User: The target is the phosphocarrier protein of [Clostridium] aminophilum: MISEQVILGVPEGLHLRPANRLCNIAIGFQSSITFRVRESDYNAKSVLSTLGACIRFGDTFEIRCDGPDEQEALKAMCEAVRGELT
The starting binder is a nanobody, numbered sequentially along its chain: DVQLVESGGGLVQAGGSLRVSCAASGRTDSIALVGWFRQAPGKEREFVAAILWGGDNTYYADSVKGRFTISRDSAKNTVYLQMNSLKPEDTAVYYCAALTAGIISKDFRPENFAYWGQGTQVTVSS

Structure prediction before any mutation:
């Protein structure tokens, strides 16, 4: 298991479009991928779970990856850019 | 296509104050966060402070917390670093850097920043 603390840099927050984009990145990996925010865990491979996290611009959260491709998964999630999240 | 220009560096005595500025131009709507880094001779570039471009969230290195304040003037597309209670250890070239939107690693590594200014020298004499 590998993880990183990150800040959401999407001005509109993690609404449906960026949530769906992140989900599409996450489902490309074998590892389990979760967001931890406000002491709760959310499934990055589920758009509904990701939306339920209510992550806003400037919020800090943790991305956790656990599996055979965990390093590649964490890198891909952390390298998401503005155009890929809108 | 983002340009960053630092200004306001100089020579100041220990215990003094100095404000450096970072003016952004070009595609400034692509900026999510602006940070200050510094590099002393013979040392690696280190994180000093950062501010969200579209908000008021600020971040500081432990070595400057309580002494330095980062702020932003959105009307002028300018970020400021107010440096108080300066020490000789604060002597460095201070660089402004910008990060585009996305997921931002909280370790603020220099390699994650896409745009850099040319730097401004700050010298603190004892």
């Amino acid at each position: 298991m590998i993880s990183e603390q990150v800040i959401l840099g999407v001005p509109e927050g993690l609404h449906l479009r960026p949530a769906n984009r992140l989900c599409n990145i996450a489902i490309g990996f074998q590892s389990s991928i979760t967001f931890r925010v406000r002491e709760s865990d959310y499934n990055a491979k589920s758009v509904l779970s990701t939306l339920g996290a209510c992550i806003r611009f400037g919020d800090t959260f943790e991305i956790r990856c656990d599996g055979p491709d965990e390093q590649e998964a964490l890198k891909a999630m952390c390298e998401a850019v503005r155009g890929e999240l809108t | 296509d983002v340009q960053l220009v630092e200004s306001g560096g100089g020579l100041v005595q220990a215990g003094g104050s100095l404000r450096v500025s970072c003016a952004a131009s070009g595609r400034t709507d692509s900026i999510a966060l602006v940070g200050w880094f510094r590099q002393a001779p013979g040392k690696e570039r280190e994180f000093v402070a950062a501010i969200l471009w579209g908000g008021d969230n600020t971040y500081y290195a432990d070595s400057v917390k309580g002494r330095f304040t980062i702020s932003r003037d959105s009307a002028k597309n300018t970020v400021y670093l107010q440096m108080n209670s300066l020490k000789p250890e604060d002597t460095a070239v201070y660089y402004c850097a910008a990060l585009t939107a996305g997921i931002i690693s909280k370790d603020f590594r220099p390699e994650n920043f896409a745009y850099w200014g040319q730097g401004t020298q700050v010298t603190v004499s004892s």

Expert: All structures and outcomes here come from computational prediction, with nothing measured in a lab.

User: What does I103T do in the first round?

Expert: It scores far below the starting design, which remains the running best. In the binder's CDR3, I103 rests against the target's V6 and C78, but with threonine the model cannot place the binder confidently. This greasy site probably tolerates a shorter, polar side chain poorly.

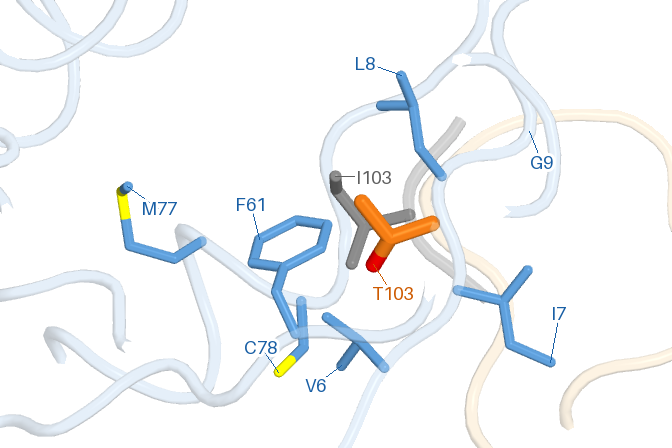
I103T on the earlier pose near target V6 and C78, with the old side chain gray, the new one orange and target residues blue. Each close-up shows one of several predicted models, with close polar atoms joined by dashes; the text goes by what most predictions agree on, which may be fewer bonds.

User: What about G102I?

Expert: The modelled interaction gets stronger, making this the running best. Glycine offers only a backbone hydrogen bond to target G9. Isoleucine keeps it, adds another to target A80, and nestles among the target's V10, P18, R21, L22, A80, V81 and R82. Binder I103 also gains contact with target M77. The likely benefit is filling a largely nonpolar pocket that glycine leaves empty.

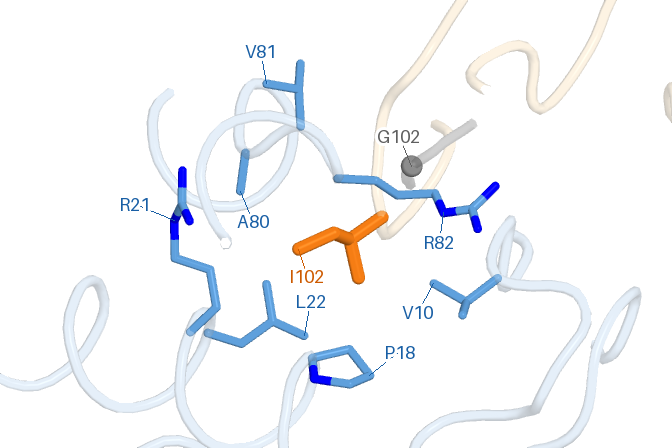
G102I with target V10, P18, R21, L22 and A80 to R82.

User: How does A32S+G54Y fare?

Expert: The calculation favors the pair, and both edits carry forward. In CDR1, serine lies against target G9 much as alanine does. In CDR2, G54 only grazes target F57, whereas tyrosine presses on both F57 and P11, rings that suit an aromatic partner. Binder I104 loses its packing on target I7. Tyrosine is the more obvious contributor, but neither edit is tested alone.

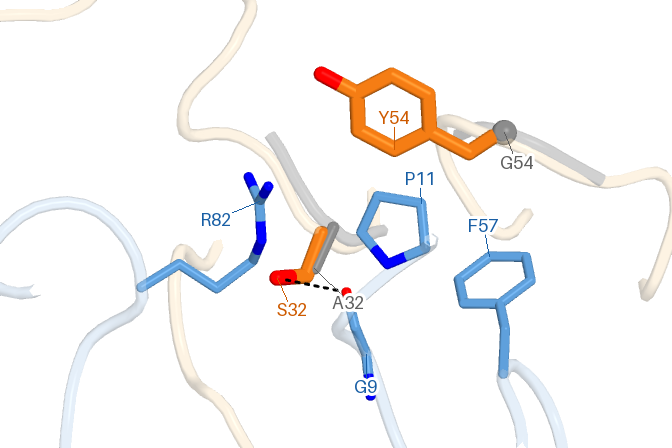
A32S+G54Y with target G9, P11, F57 and R82.

User: And I31D+I102M?

Expert: This scores far below the running best. Binder I31 brushes target R82, but aspartate finds no lasting contact despite its complementary charge. Methionine at 102 keeps the bond to target G9 and packing on V10, P18 and L22, yet loses R21 and A80 to R82. The pose shifts, and binder D29 and T100 lose their hydrogen bonds to target R82. Either edit could be responsible.

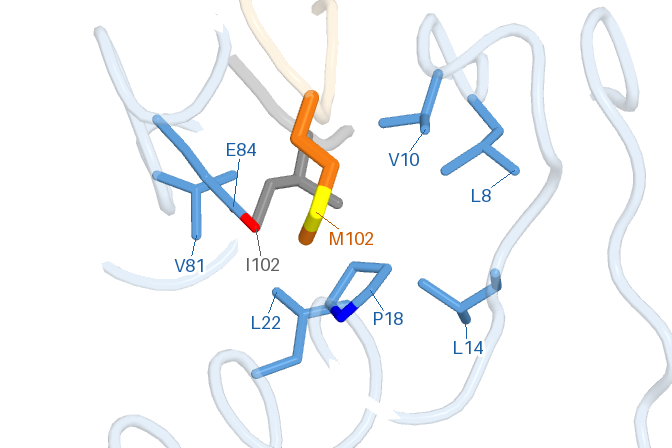
I102M with target V10, P18, L22 and V81.

User: What happens with N57H+F108L?

Expert: The calculation strongly disfavors it. Binder N57 sits at the fringe, just reaching target G58, while binder F108 covers target I7. The variant has no reliable pose, so its contacts cannot be read. Losing the aromatic cover could matter, as could the bulkier histidine.

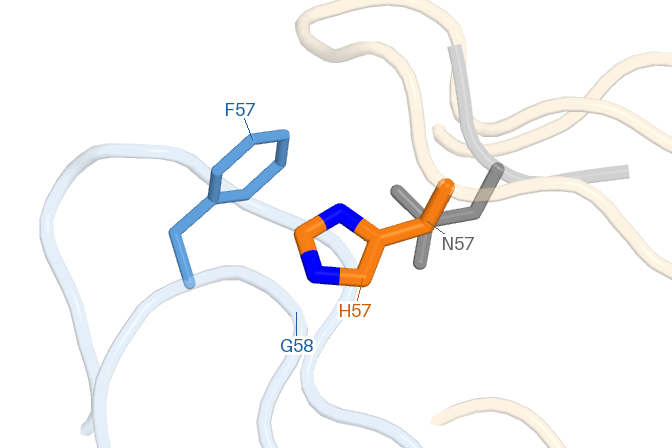
N57H with target F57 and G58.

User: What does A101S change?

Expert: The score stays about level, and the running best keeps alanine. It skims the target's G9, C78 and A80 to R82, and serine skims all of these but G9. The added hydroxyl apparently finds little to do.

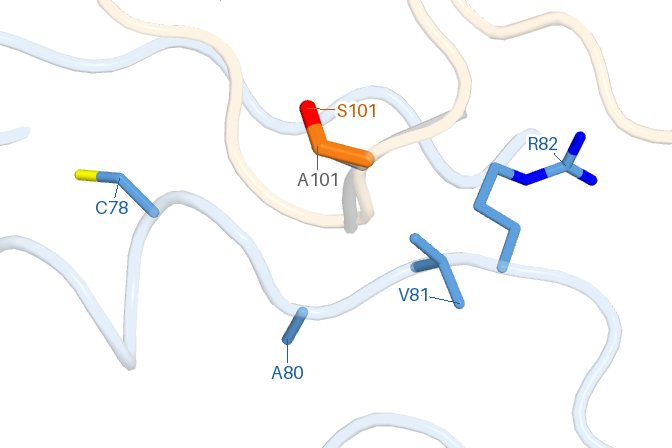
A101S with target C78, A80, V81 and R82.

User: How about L52T+S105N?

Expert: The modelled interaction gets much weaker. Binder L52 leans on target F57, and binder S105 hydrogen-bonds to target E4. After the edits, no pose is predicted with confidence. Threonine offers less nonpolar surface and asparagine changes the reach of the hydrogen-bonding group, but their effects cannot be separated.

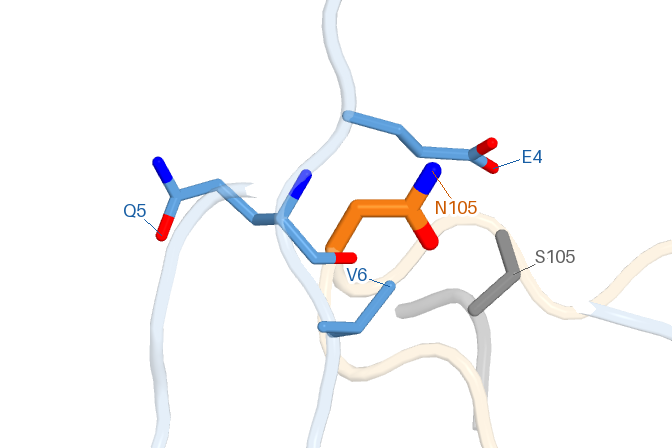
S105N on the earlier pose beside target E4, Q5 and V6.

User: And S105T alone?

Expert: It falls far below the running best. Threonine gives up the bond to target E4, instead touching target V6 and R82 and hydrogen-bonding to the latter. The pose moves: binder I103 and N112 gain contacts, but binder D29 and T100 lose their bonds to target R82, and binder I102 leaves target P18. The extra methyl may not fit the original arrangement, and new contacts need not mean a better design.

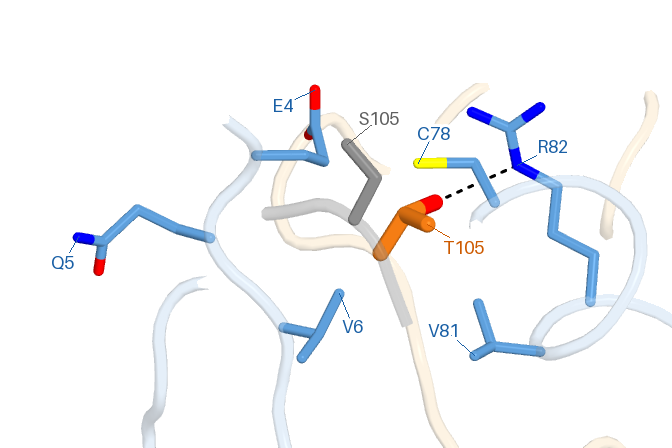
S105T with target E4, V6 and R82.

User: What does Y59R do?

Expert: It is heavily disfavored by the calculation. Y59, in the binder's CDR2, lies against target I7, and with arginine the binder's placement becomes uncertain. A flexible, charged side chain is probably a poor substitute for a flat ring on this nonpolar residue.

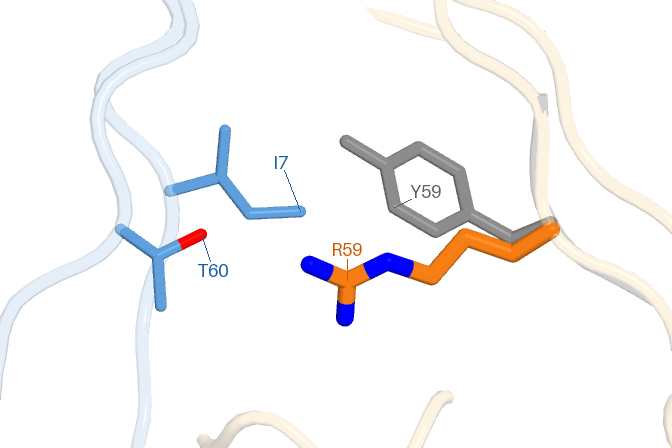
Y59R on the earlier pose near target I7 and T60.

User: What about T100M?

Expert: The modelled interaction is essentially unchanged, so threonine stays. Both binder residues form a backbone hydrogen bond with target R82. Methionine adds packing on target V81 to no evident benefit, suggesting that the backbone does the main work here.

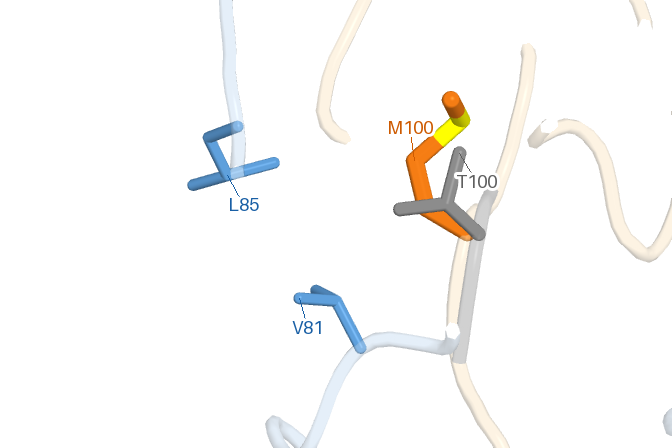
T100M with target V81 and L85.

User: How does A101S+I102P come out?

Expert: It scores far below the running best. Binder A101 makes only light contact, while I102 fills its pocket and bonds to target G9 and A80. The variant yields no trustworthy pose. Since A101S alone is neutral, proline is the likely cause: it lacks a backbone NH to donate and restricts the loop's shape.

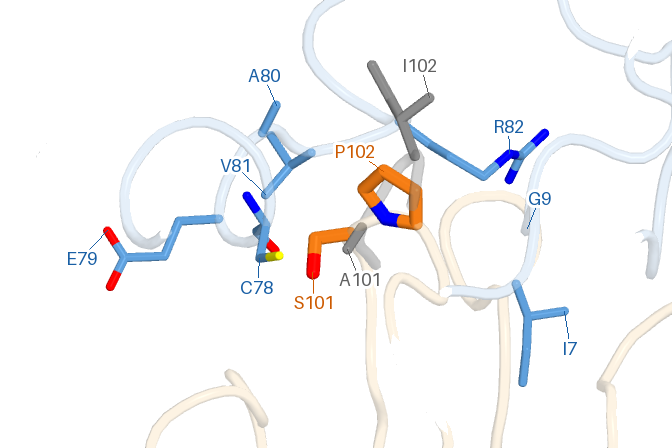
A101S+I102P on the earlier pose with target G9 and A80 to R82.

User: And I103L+K106A?

Expert: This scores above the running best and replaces it. Leucine at 103 keeps contact with target V6 and F61, trading M77 and C78 for L22. Alanine at 106 retains the backbone bond to target Q5 and packing on Q5 and I7, but loses V6. Binder I104 regains target I7, while binder I102 loses target P18. Leucine may fit the nonpolar site better and the lysine seems dispensable, though the gain belongs to the pair.

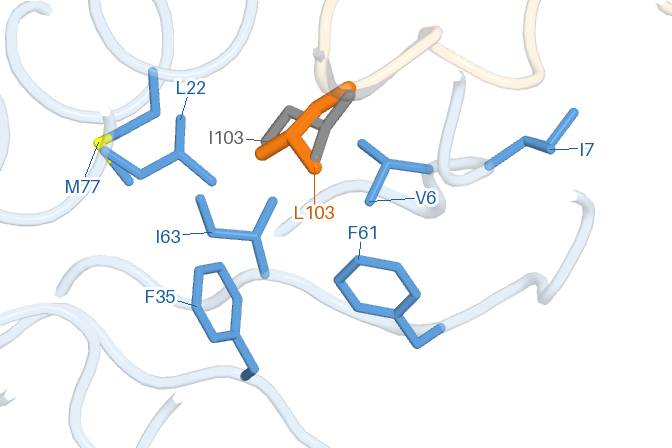
I103L with target V6, L22, F61 and M77.

User: What does I102V+L103I do?

Expert: The modelled interaction gets weaker. Valine at 102 preserves both backbone bonds but no longer reaches target R21 or L85, which isoleucine touches in the running best. Isoleucine at 103 holds target V6 and L22 but loses F61. Both side chains remain hydrophobic, so less complete filling plausibly explains the drop.

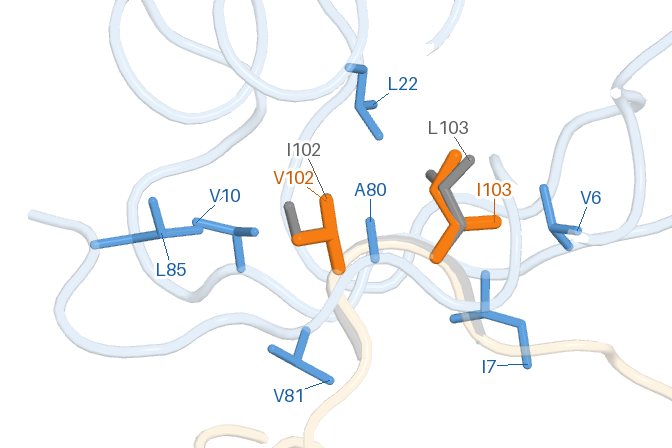
I102V+L103I with target V6, V10, L22, V81 and L85.

User: How about D107Y+F108Y?

Expert: The calculation disfavors it by a wide margin. Binder D107 sits near the like-charged target E4, and its replacement packs on target I7. However, Y108 loses phenylalanine's hold on I7, binder S105 loses its bond to target E4, and binder A106 comes away from target Q5. Any relief of repulsion seems outweighed by disruption along this strand.

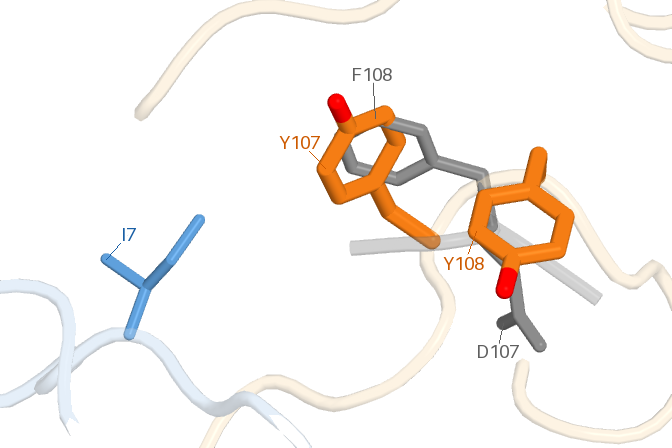
D107Y+F108Y near target I7, with the old binder laid onto the new pose.

User: What happens with A106Q?

Expert: It scores far below the running best. Like alanine, glutamine bonds to the backbone of target Q5 and packs on Q5 and I7, though binder F108 loses contact with target I7. The contacts do not fully explain so large a drop, and size alone is unconvincing because earlier designs accommodate lysine here.

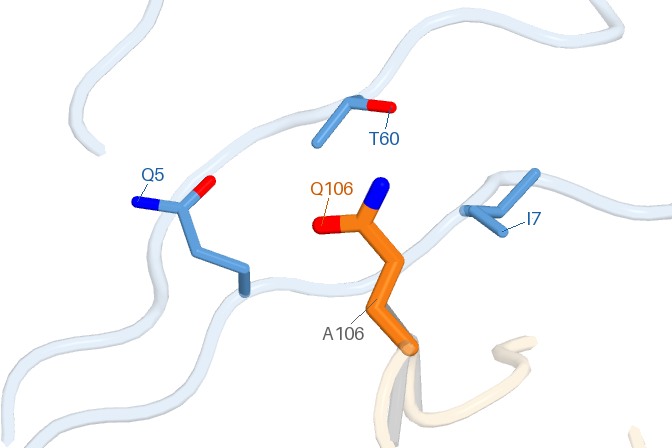
A106Q with target Q5, I7 and T60.

User: And L52F+L103G?

Expert: The modelled interaction becomes far weaker. Binder L52 contacts target F57, and binder L103 sits among target V6, L22 and F61, but the variant cannot be positioned with confidence. Glycine removes that hydrophobic anchor, a likely cost given I103T, although phenylalanine might also crowd its site.

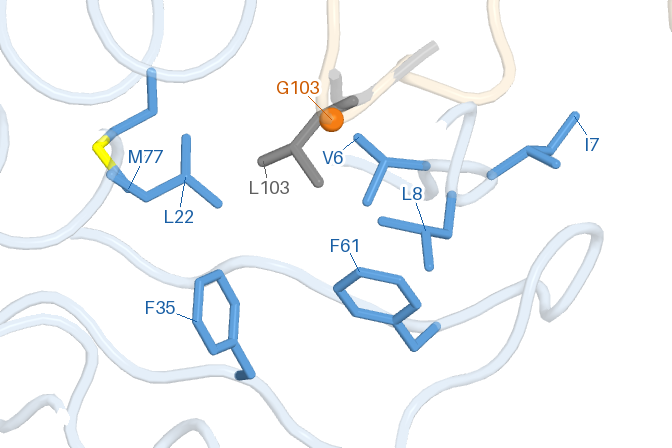
L103G on the earlier pose with target V6, L22 and F61.

User: Which design comes out best overall?

Expert: The one carrying A32S+G54Y+G102I+I103L+K106A, which scores far above the start and has a confidently predicted interface: DVQLVESGGGLVQAGGSLRVSCAASGRTDSISLVGWFRQAPGKEREFVAAILWYGDNTYYADSVKGRFTISRDSAKNTVYLQMNSLKPEDTAVYYCAALTAILISADFRPENFAYWGQGTQVTVSS

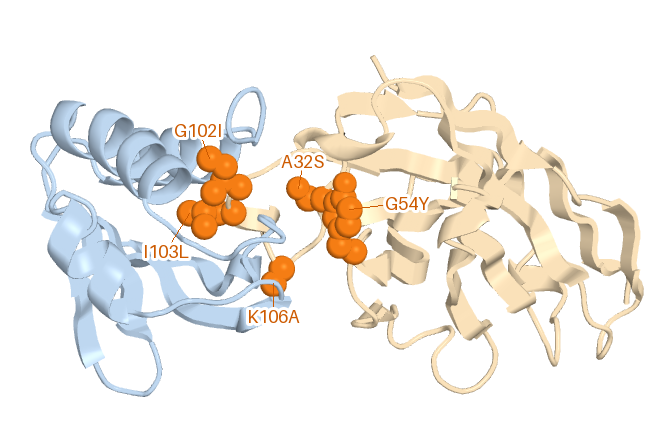
The final complex, with the target pale blue, the binder pale orange and side chains that differ from the start as orange spheres.

User: What does this target want from a binder?

Expert: The predictions favor a CDR3 that follows the target's strand and adjoining loop, with backbone hydrogen bonds from binder A106 to target Q5, I104 to I7, and I102 to G9 and A80. Binder positions 29 to 31 and T100 add hydrogen bonds to target R82.

They also favor well-fitted aliphatic side chains at binder 102 and 103. Isoleucine at 102, the only gain traced to a single edit, fills the pocket around target V10, L22 and V81. Leucine at 103 meets target V6, L22 and F61.

Around these anchors, the best design covers target I7 with Y59 and F108, and target F57 with L52 and Y54, the latter also reaching P11. Binder S105 hydrogen-bonds to target E4, which also forms a salt bridge with binder R109. Positions 100 and 101 tolerate the single substitutions tried, without gain.

The calculation disfavors threonine at binder 103 or 105, arginine at 59 and glutamine at 106. On the less direct evidence of paired edits, it also argues against shrinking the anchors, putting proline at 102 or replacing F108. Extra contacts appear to be worth little when they cost the existing hydrogen bonds.